The target is the ethyl tert-butyl ether degradation protein EthD from a Rhodospirillaceae bacterium. Its site is a helical surface where acidic side chains lie beside hydrophobic ones.

The target sequence: MTACLIVRAKVDPTRKNEFDVWYQKEHLPDAFNSLGATSAKRGWSLEEPNTHVAIYEFSSISEATIATNSQGISDLIIEFDKHWDGFVTRTREVINLTHSM

The starting binder, a 124-residue nanobody: QVQLVESGGGLVQAGGSLTLSCVASGRTDDLFAVGWFRQAPGKEREFVAAIRWLSGRTNYADSVKGRFTISRDDAKNTVYLQMNSLKPEETAVYYCAARLEYSAGYGPENFDYWGQGTQVTVSS

All structures and changes in binding here are computed, not measured. Numbering runs sequentially along each chain, and each round mutates the best binder so far, called the baseline.

At the start, the binder's CDR2 loop forms salt bridges from Arg52 to target Glu26 and Asp30, and from Arg57 to target Asp30. Its Leu54 rests against target Val21 and Trp22, and its Ser55 hydrogen-bonds to target Glu26. In CDR3, Tyr102 lies against target Pro29 and Asp30 and hydrogen-bonds to target Asp30 and Asn33.

Would you expect tyrosine in place of Leu54 and aspartate in place of Tyr102 to help this binder engage the target?

No, they should greatly hinder engagement, and no reliable pose emerges. Tyrosine may crowd leucine's hydrophobic spot, while aspartate would bring negative charge near target Asp30.

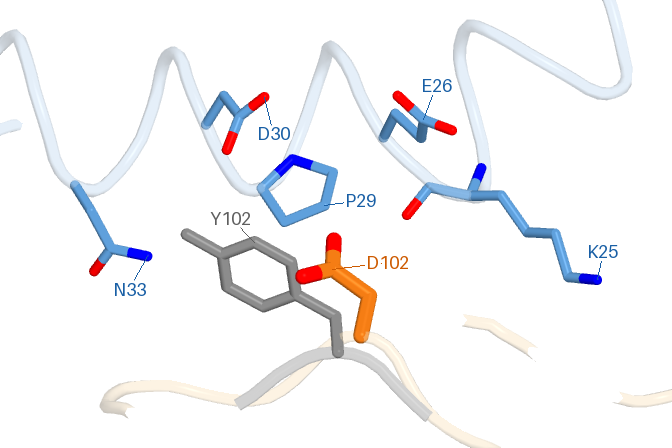
Aspartate in place of Tyr102, overlaid on the earlier pose near target Pro29, Asp30 and Asn33, with the old side chain gray, the new orange and target residues blue. The close-ups each come from a single predicted structure, whose polar contacts are dashed; a bond that most other predictions lack is treated as absent in the text.

What's the likely effect of glutamine in place of Asp29 and lysine in place of Arg57?

Likely no real change, so the baseline stays. CDR1 position 29 only grazes target Lys25 either way. Lysine, also positive, preserves arginine's salt bridge to target Asp30 and its contact with target Glu79.

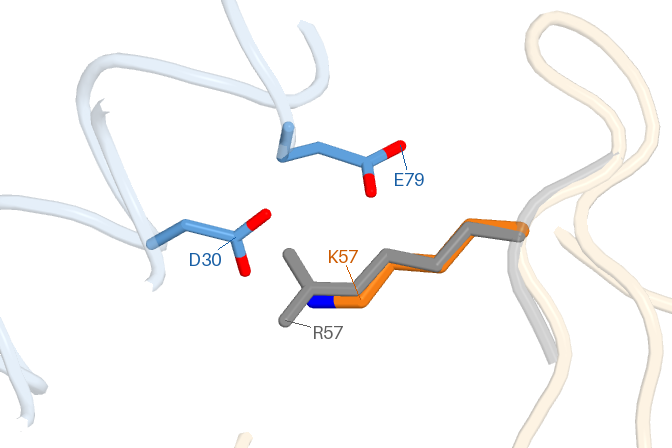
Lysine in place of Arg57, beside target Asp30 and Glu79.

Is leucine in place of both Arg52 and Arg57 predicted to raise affinity?

No, predicted affinity falls sharply, and the binder cannot be placed with confidence. Uncharged leucines cannot supply the salt bridges to target Glu26 and Asp30, a plausible cause.

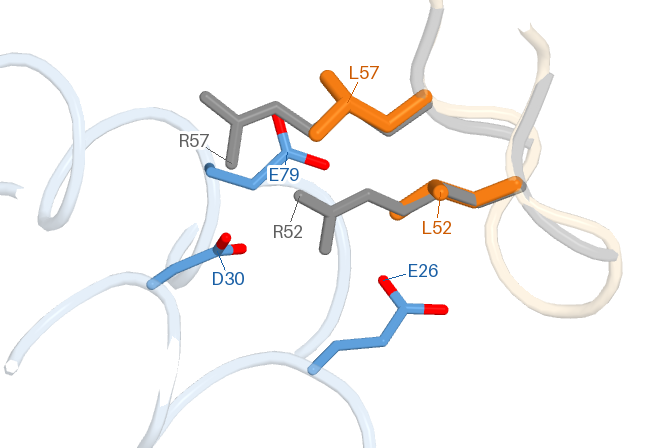
Leucine in place of Arg52 and Arg57, overlaid on the earlier pose near target Glu26, Asp30 and Glu79.

Might a variant with lysine in place of Arg52 and asparagine in place of Ala104 be expected to bind more poorly?

Yes, far poorer binding is expected, with no dependable pose. Lysine keeps the charge but may not span target Glu26 and Asp30 as arginine's broad tip does. CDR3's Ala104 only brushes target Asn33, though its mutation could contribute.

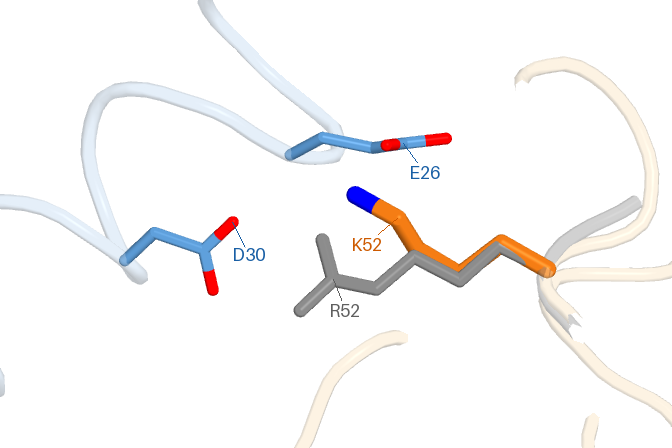
Lysine in place of Arg52, overlaid on the earlier pose near target Glu26 and Asp30.

Is the interaction likely to be reinforced by lysine in place of Arg57 and glutamate in place of Leu100?

Yes, likely reinforced, and both mutations enter the baseline. Lysine retains the contacts with target Asp30 and Glu79, while CDR3 position 100 has no lasting contact before or after. The earlier neutral round containing this lysine hints that glutamate matters, but the contacts don't explain the gain.

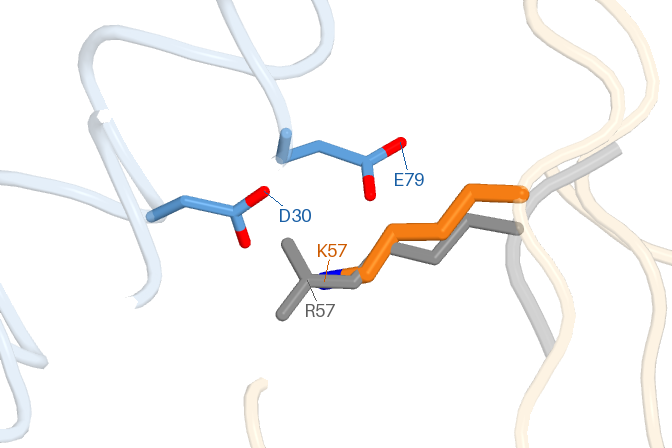
Lysine in place of Arg57, with target Asp30 and Glu79.

Would you expect glutamine in place of Arg52 and asparagine in place of Tyr102 to aid engagement?

No, engagement should suffer badly, and the pose becomes uncertain. Both amides can hydrogen-bond, but they probably cannot replace the charge facing target Glu26 and Asp30 or the ring covering target Pro29.

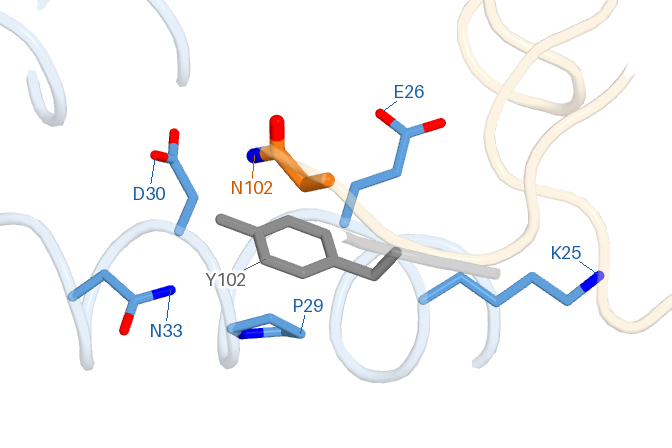
Asparagine in place of Tyr102, near target Pro29, Asp30 and Asn33.

What's the likely effect of valine in place of Asp29 and aspartate in place of Tyr102?

Likely a large loss in binding, with no trustworthy pose. Binder Asp29 has no persistent contact in this baseline, so suspicion falls on trading the tyrosine ring for an acid that target Asp30 could repel.

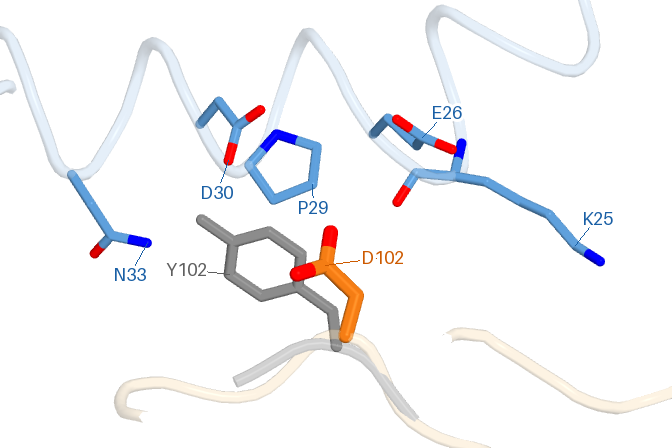
Aspartate in place of Tyr102, overlaid on the earlier pose near target Pro29, Asp30 and Asn33.

Are leucine in place of Phe32 and alanine in place of Ser55 predicted to raise affinity?

No, predicted affinity drops steeply. In CDR1, leucine settles against target Glu26, which phenylalanine only grazes. Alanine meets target Trp22 and His83 but loses serine's backbone and side-chain hydrogen bonds to target Glu26. New backbone hydrogen bonds, from binder Asp30 to target Lys25 and binder Leu54 to target Glu26, apparently don't compensate.

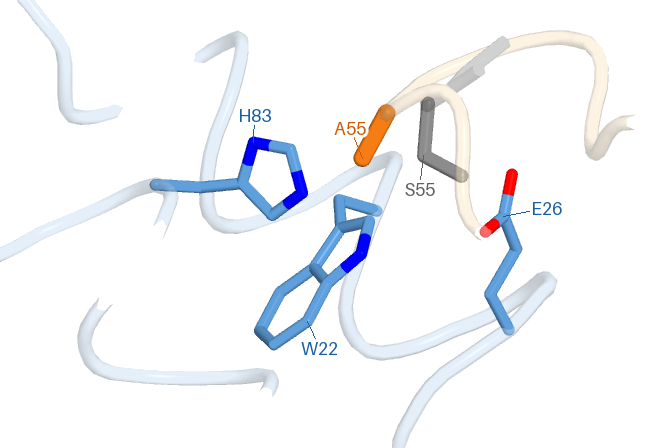
Alanine in place of Ser55, among target Trp22, Glu26 and His83.

Might isoleucine in place of Phe32 and serine in place of Tyr102 be expected to weaken binding?

Yes, much weaker binding is expected, and no convincing pose appears. Serine keeps a hydroxyl but is probably too short to cover target Pro29 and reach target Asp30 and Asn33. Isoleucine may also disturb CDR1.

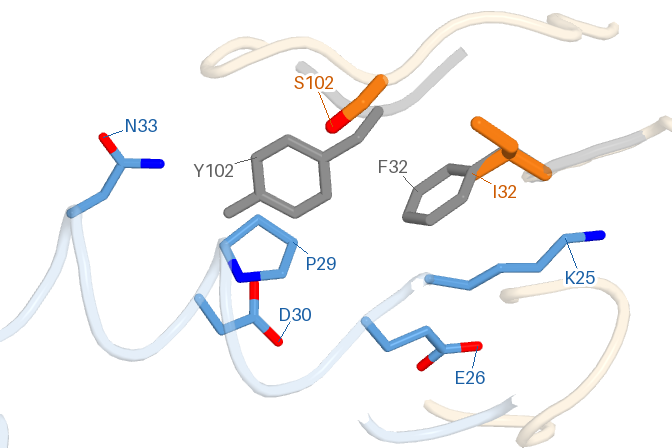
Serine in place of Tyr102 and isoleucine in place of Phe32, overlaid on the earlier pose near target Lys25, Pro29 and Asp30.

Is the interaction likely to be reinforced by lysine in place of Phe32 and phenylalanine in place of Tyr102?

No, likely undermined, and the binder docks differently. Lysine finds no stable partner, while the ring at 102 leaves target Pro29 and Asp30 for target Glu18, Trp22, Glu26 and His83. Tyrosine's hydroxyl may help fix the original pose, though this pair doesn't isolate it.

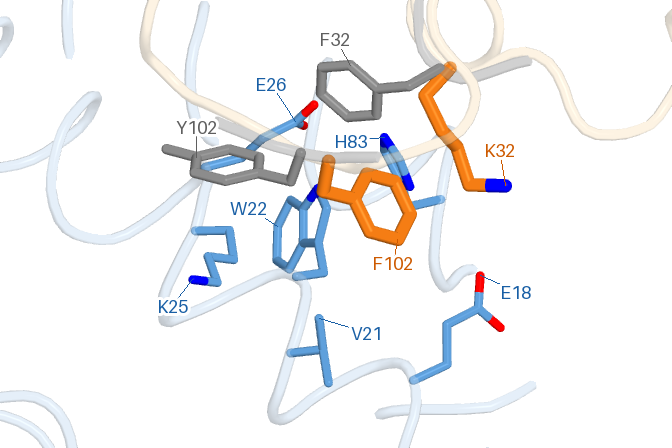
Phenylalanine in place of Tyr102 and lysine in place of Phe32, with the old binder overlaid on the new pose near target Glu18, Trp22, Glu26 and His83.

Would you expect glutamine in place of Phe32 and phenylalanine in place of Leu54 to help engagement?

No, they should hinder it. Glutamine hydrogen-bonds to the backbone of target Lys25, a residue that binder Glu100 and Glu101 also engage now. Phenylalanine keeps target Trp22 but trades target Val21 and Lys25 for Glu18 and Trp84. Meanwhile binder Tyr102 loses target Asp30 and binder Lys57 loses target Glu79, which may outweigh the new contacts.

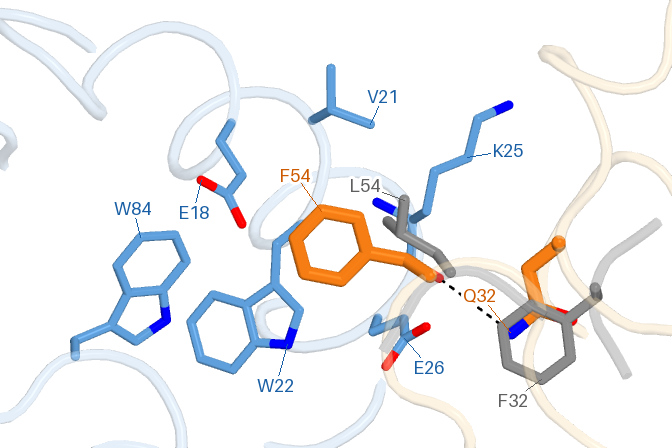
Phenylalanine in place of Leu54 and glutamine in place of Phe32, near target Glu18, Trp22, Lys25 and Trp84.

What's the likely effect of methionine in place of Arg99 and proline in place of Ala104?

Likely a gain in binding, and both CDR3 mutations join the baseline. Position 99 still has no consistent contact and position 104 still only brushes target Asn33, so contacts offer no explanation. Proline might stiffen the loop, but neither mutation can be credited alone.

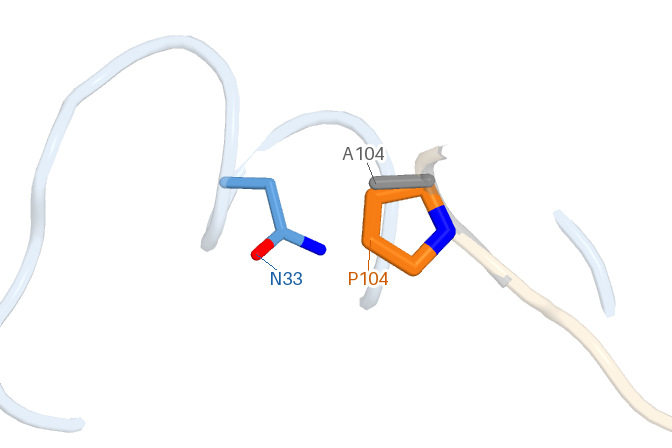
Proline in place of Ala104, beside target Asn33.

Are lysine in place of Glu101 and glutamine in place of Asn110 predicted to raise affinity?

No, predicted affinity is about the same, and neither is kept. These CDR3 positions lack lasting contacts before and after, which may be why even a charge reversal is tolerated.

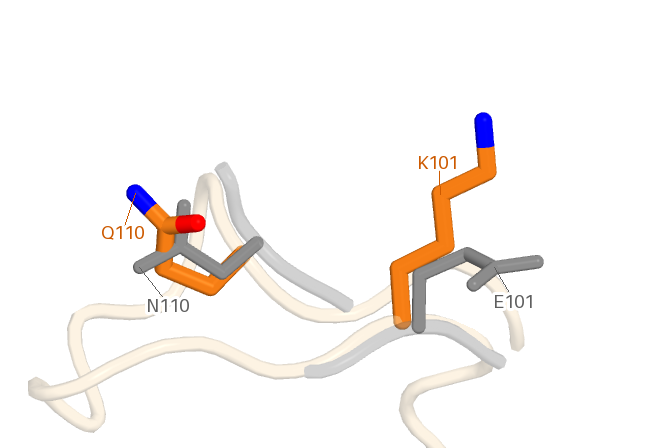
Lysine in place of Glu101 and glutamine in place of Asn110, with no target residue close enough to draw.

Might asparagine in place of Arg52 and arginine in place of Leu54 be expected to weaken binding?

Yes, far weaker binding is expected, without a credible pose. Asparagine cannot form the salt bridges to target Glu26 and Asp30, and the new arginine would put charge against hydrophobic target Val21 and Trp22.

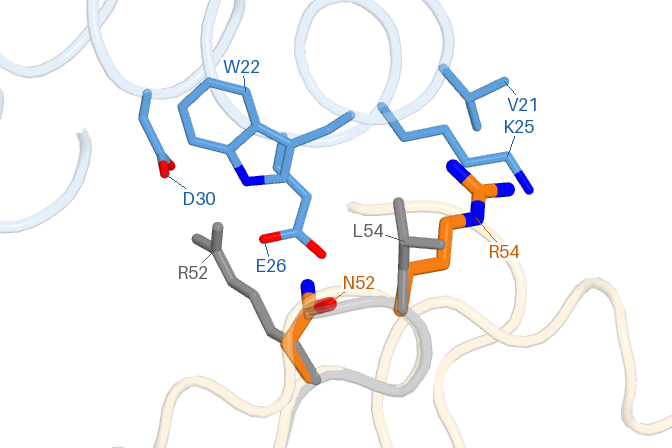
Arginine in place of Leu54 and asparagine in place of Arg52, overlaid on the earlier pose near target Val21, Trp22, Glu26 and Asp30.

Is the interaction likely to be reinforced by arginine in place of both Leu54 and Lys57?

No, likely undermined severely. Lys57 only rests against target Glu79 in this baseline, and arginine adds salt bridges to target Asp30 and Glu79. But position 54 loses target Trp22 and Lys25, keeping only Val21, while target Glu26 loses its packing with binder Arg52 and its backbone bond from binder Ser55. The extra salt bridges seem unable to offset a loosened CDR2.

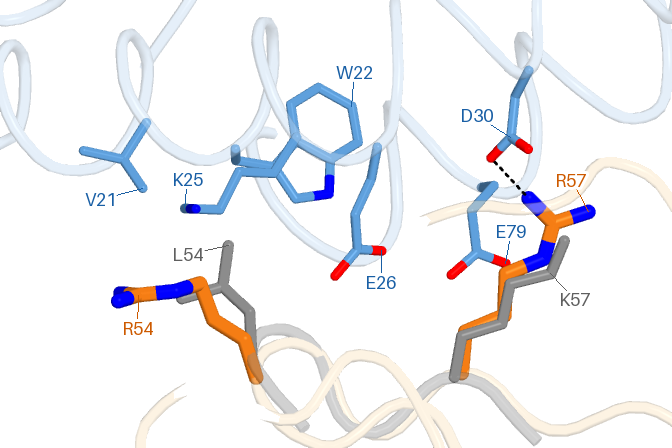
Arginine in place of Leu54 and Lys57, near target Val21, Trp22, Asp30 and Glu79.

Would you expect lysine in place of Arg52 and threonine in place of Ser55 to help engagement?

No, they should hinder it greatly, and no pose is well supported. Both mutations look conservative, yet both alter partners of target Glu26, suggesting that exact geometry matters there.

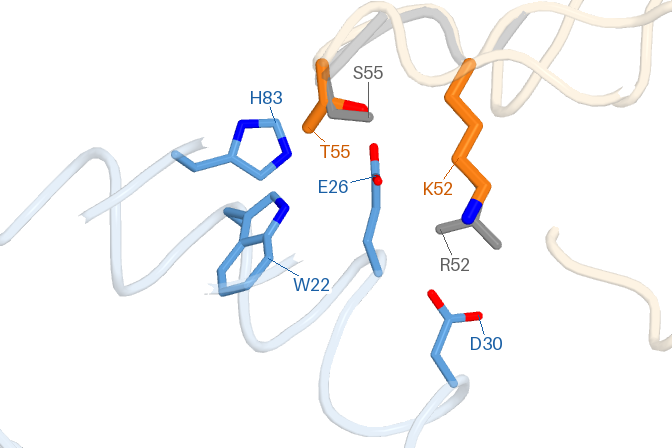
Threonine in place of Ser55 and lysine in place of Arg52, overlaid on the earlier pose near target Trp22, Glu26 and Asp30.

The best design carries Lys57, Met99, Glu100 and Pro104. It is predicted to bind far better than the start, with moderate confidence in its modelled interface.

Its sequence: QVQLVESGGGLVQAGGSLTLSCVASGRTDDLFAVGWFRQAPGKEREFVAAIRWLSGKTNYADSVKGRFTISRDDAKNTVYLQMNSLKPEETAVYYCAAMEEYSPGYGPENFDYWGQGTQVTVSS

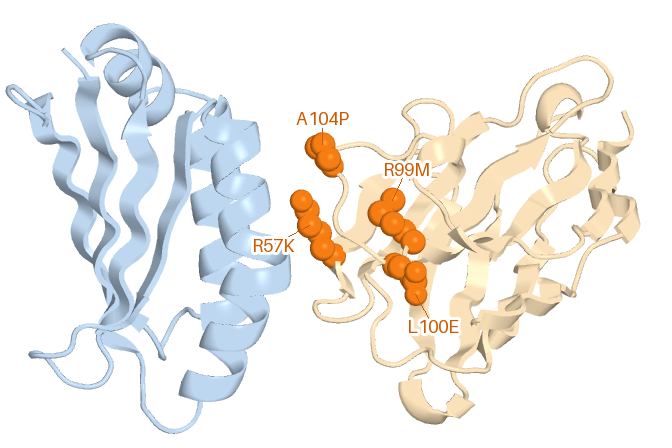
The final complex, with the target pale blue, the binder pale orange and side chains that differ from the start as orange spheres.

What does this target want from a binder?

The predictions favor arginine at 52 bridging target Glu26 and Asp30, leucine at 54 against target Val21, Trp22 and Lys25, and a small hydrogen-bonding serine at 55 for target Glu26. At 102 they favor tyrosine, offering a ring to target Pro29 and hydrogen bonds to target Asp30 and Asn33. Position 57, beside target Glu79, appears to accept lysine or arginine.

Because mutations come in pairs, these individual roles are inferred. Still, every round altering binder position 52, 54, 55 or 102 fares worse, so the predictions argue against losing arginine at 52, adding bulk or charge at 54, reshaping 55, or removing the ring or hydroxyl at 102. They favor preserving that core while varying CDR3 positions with little direct target contact.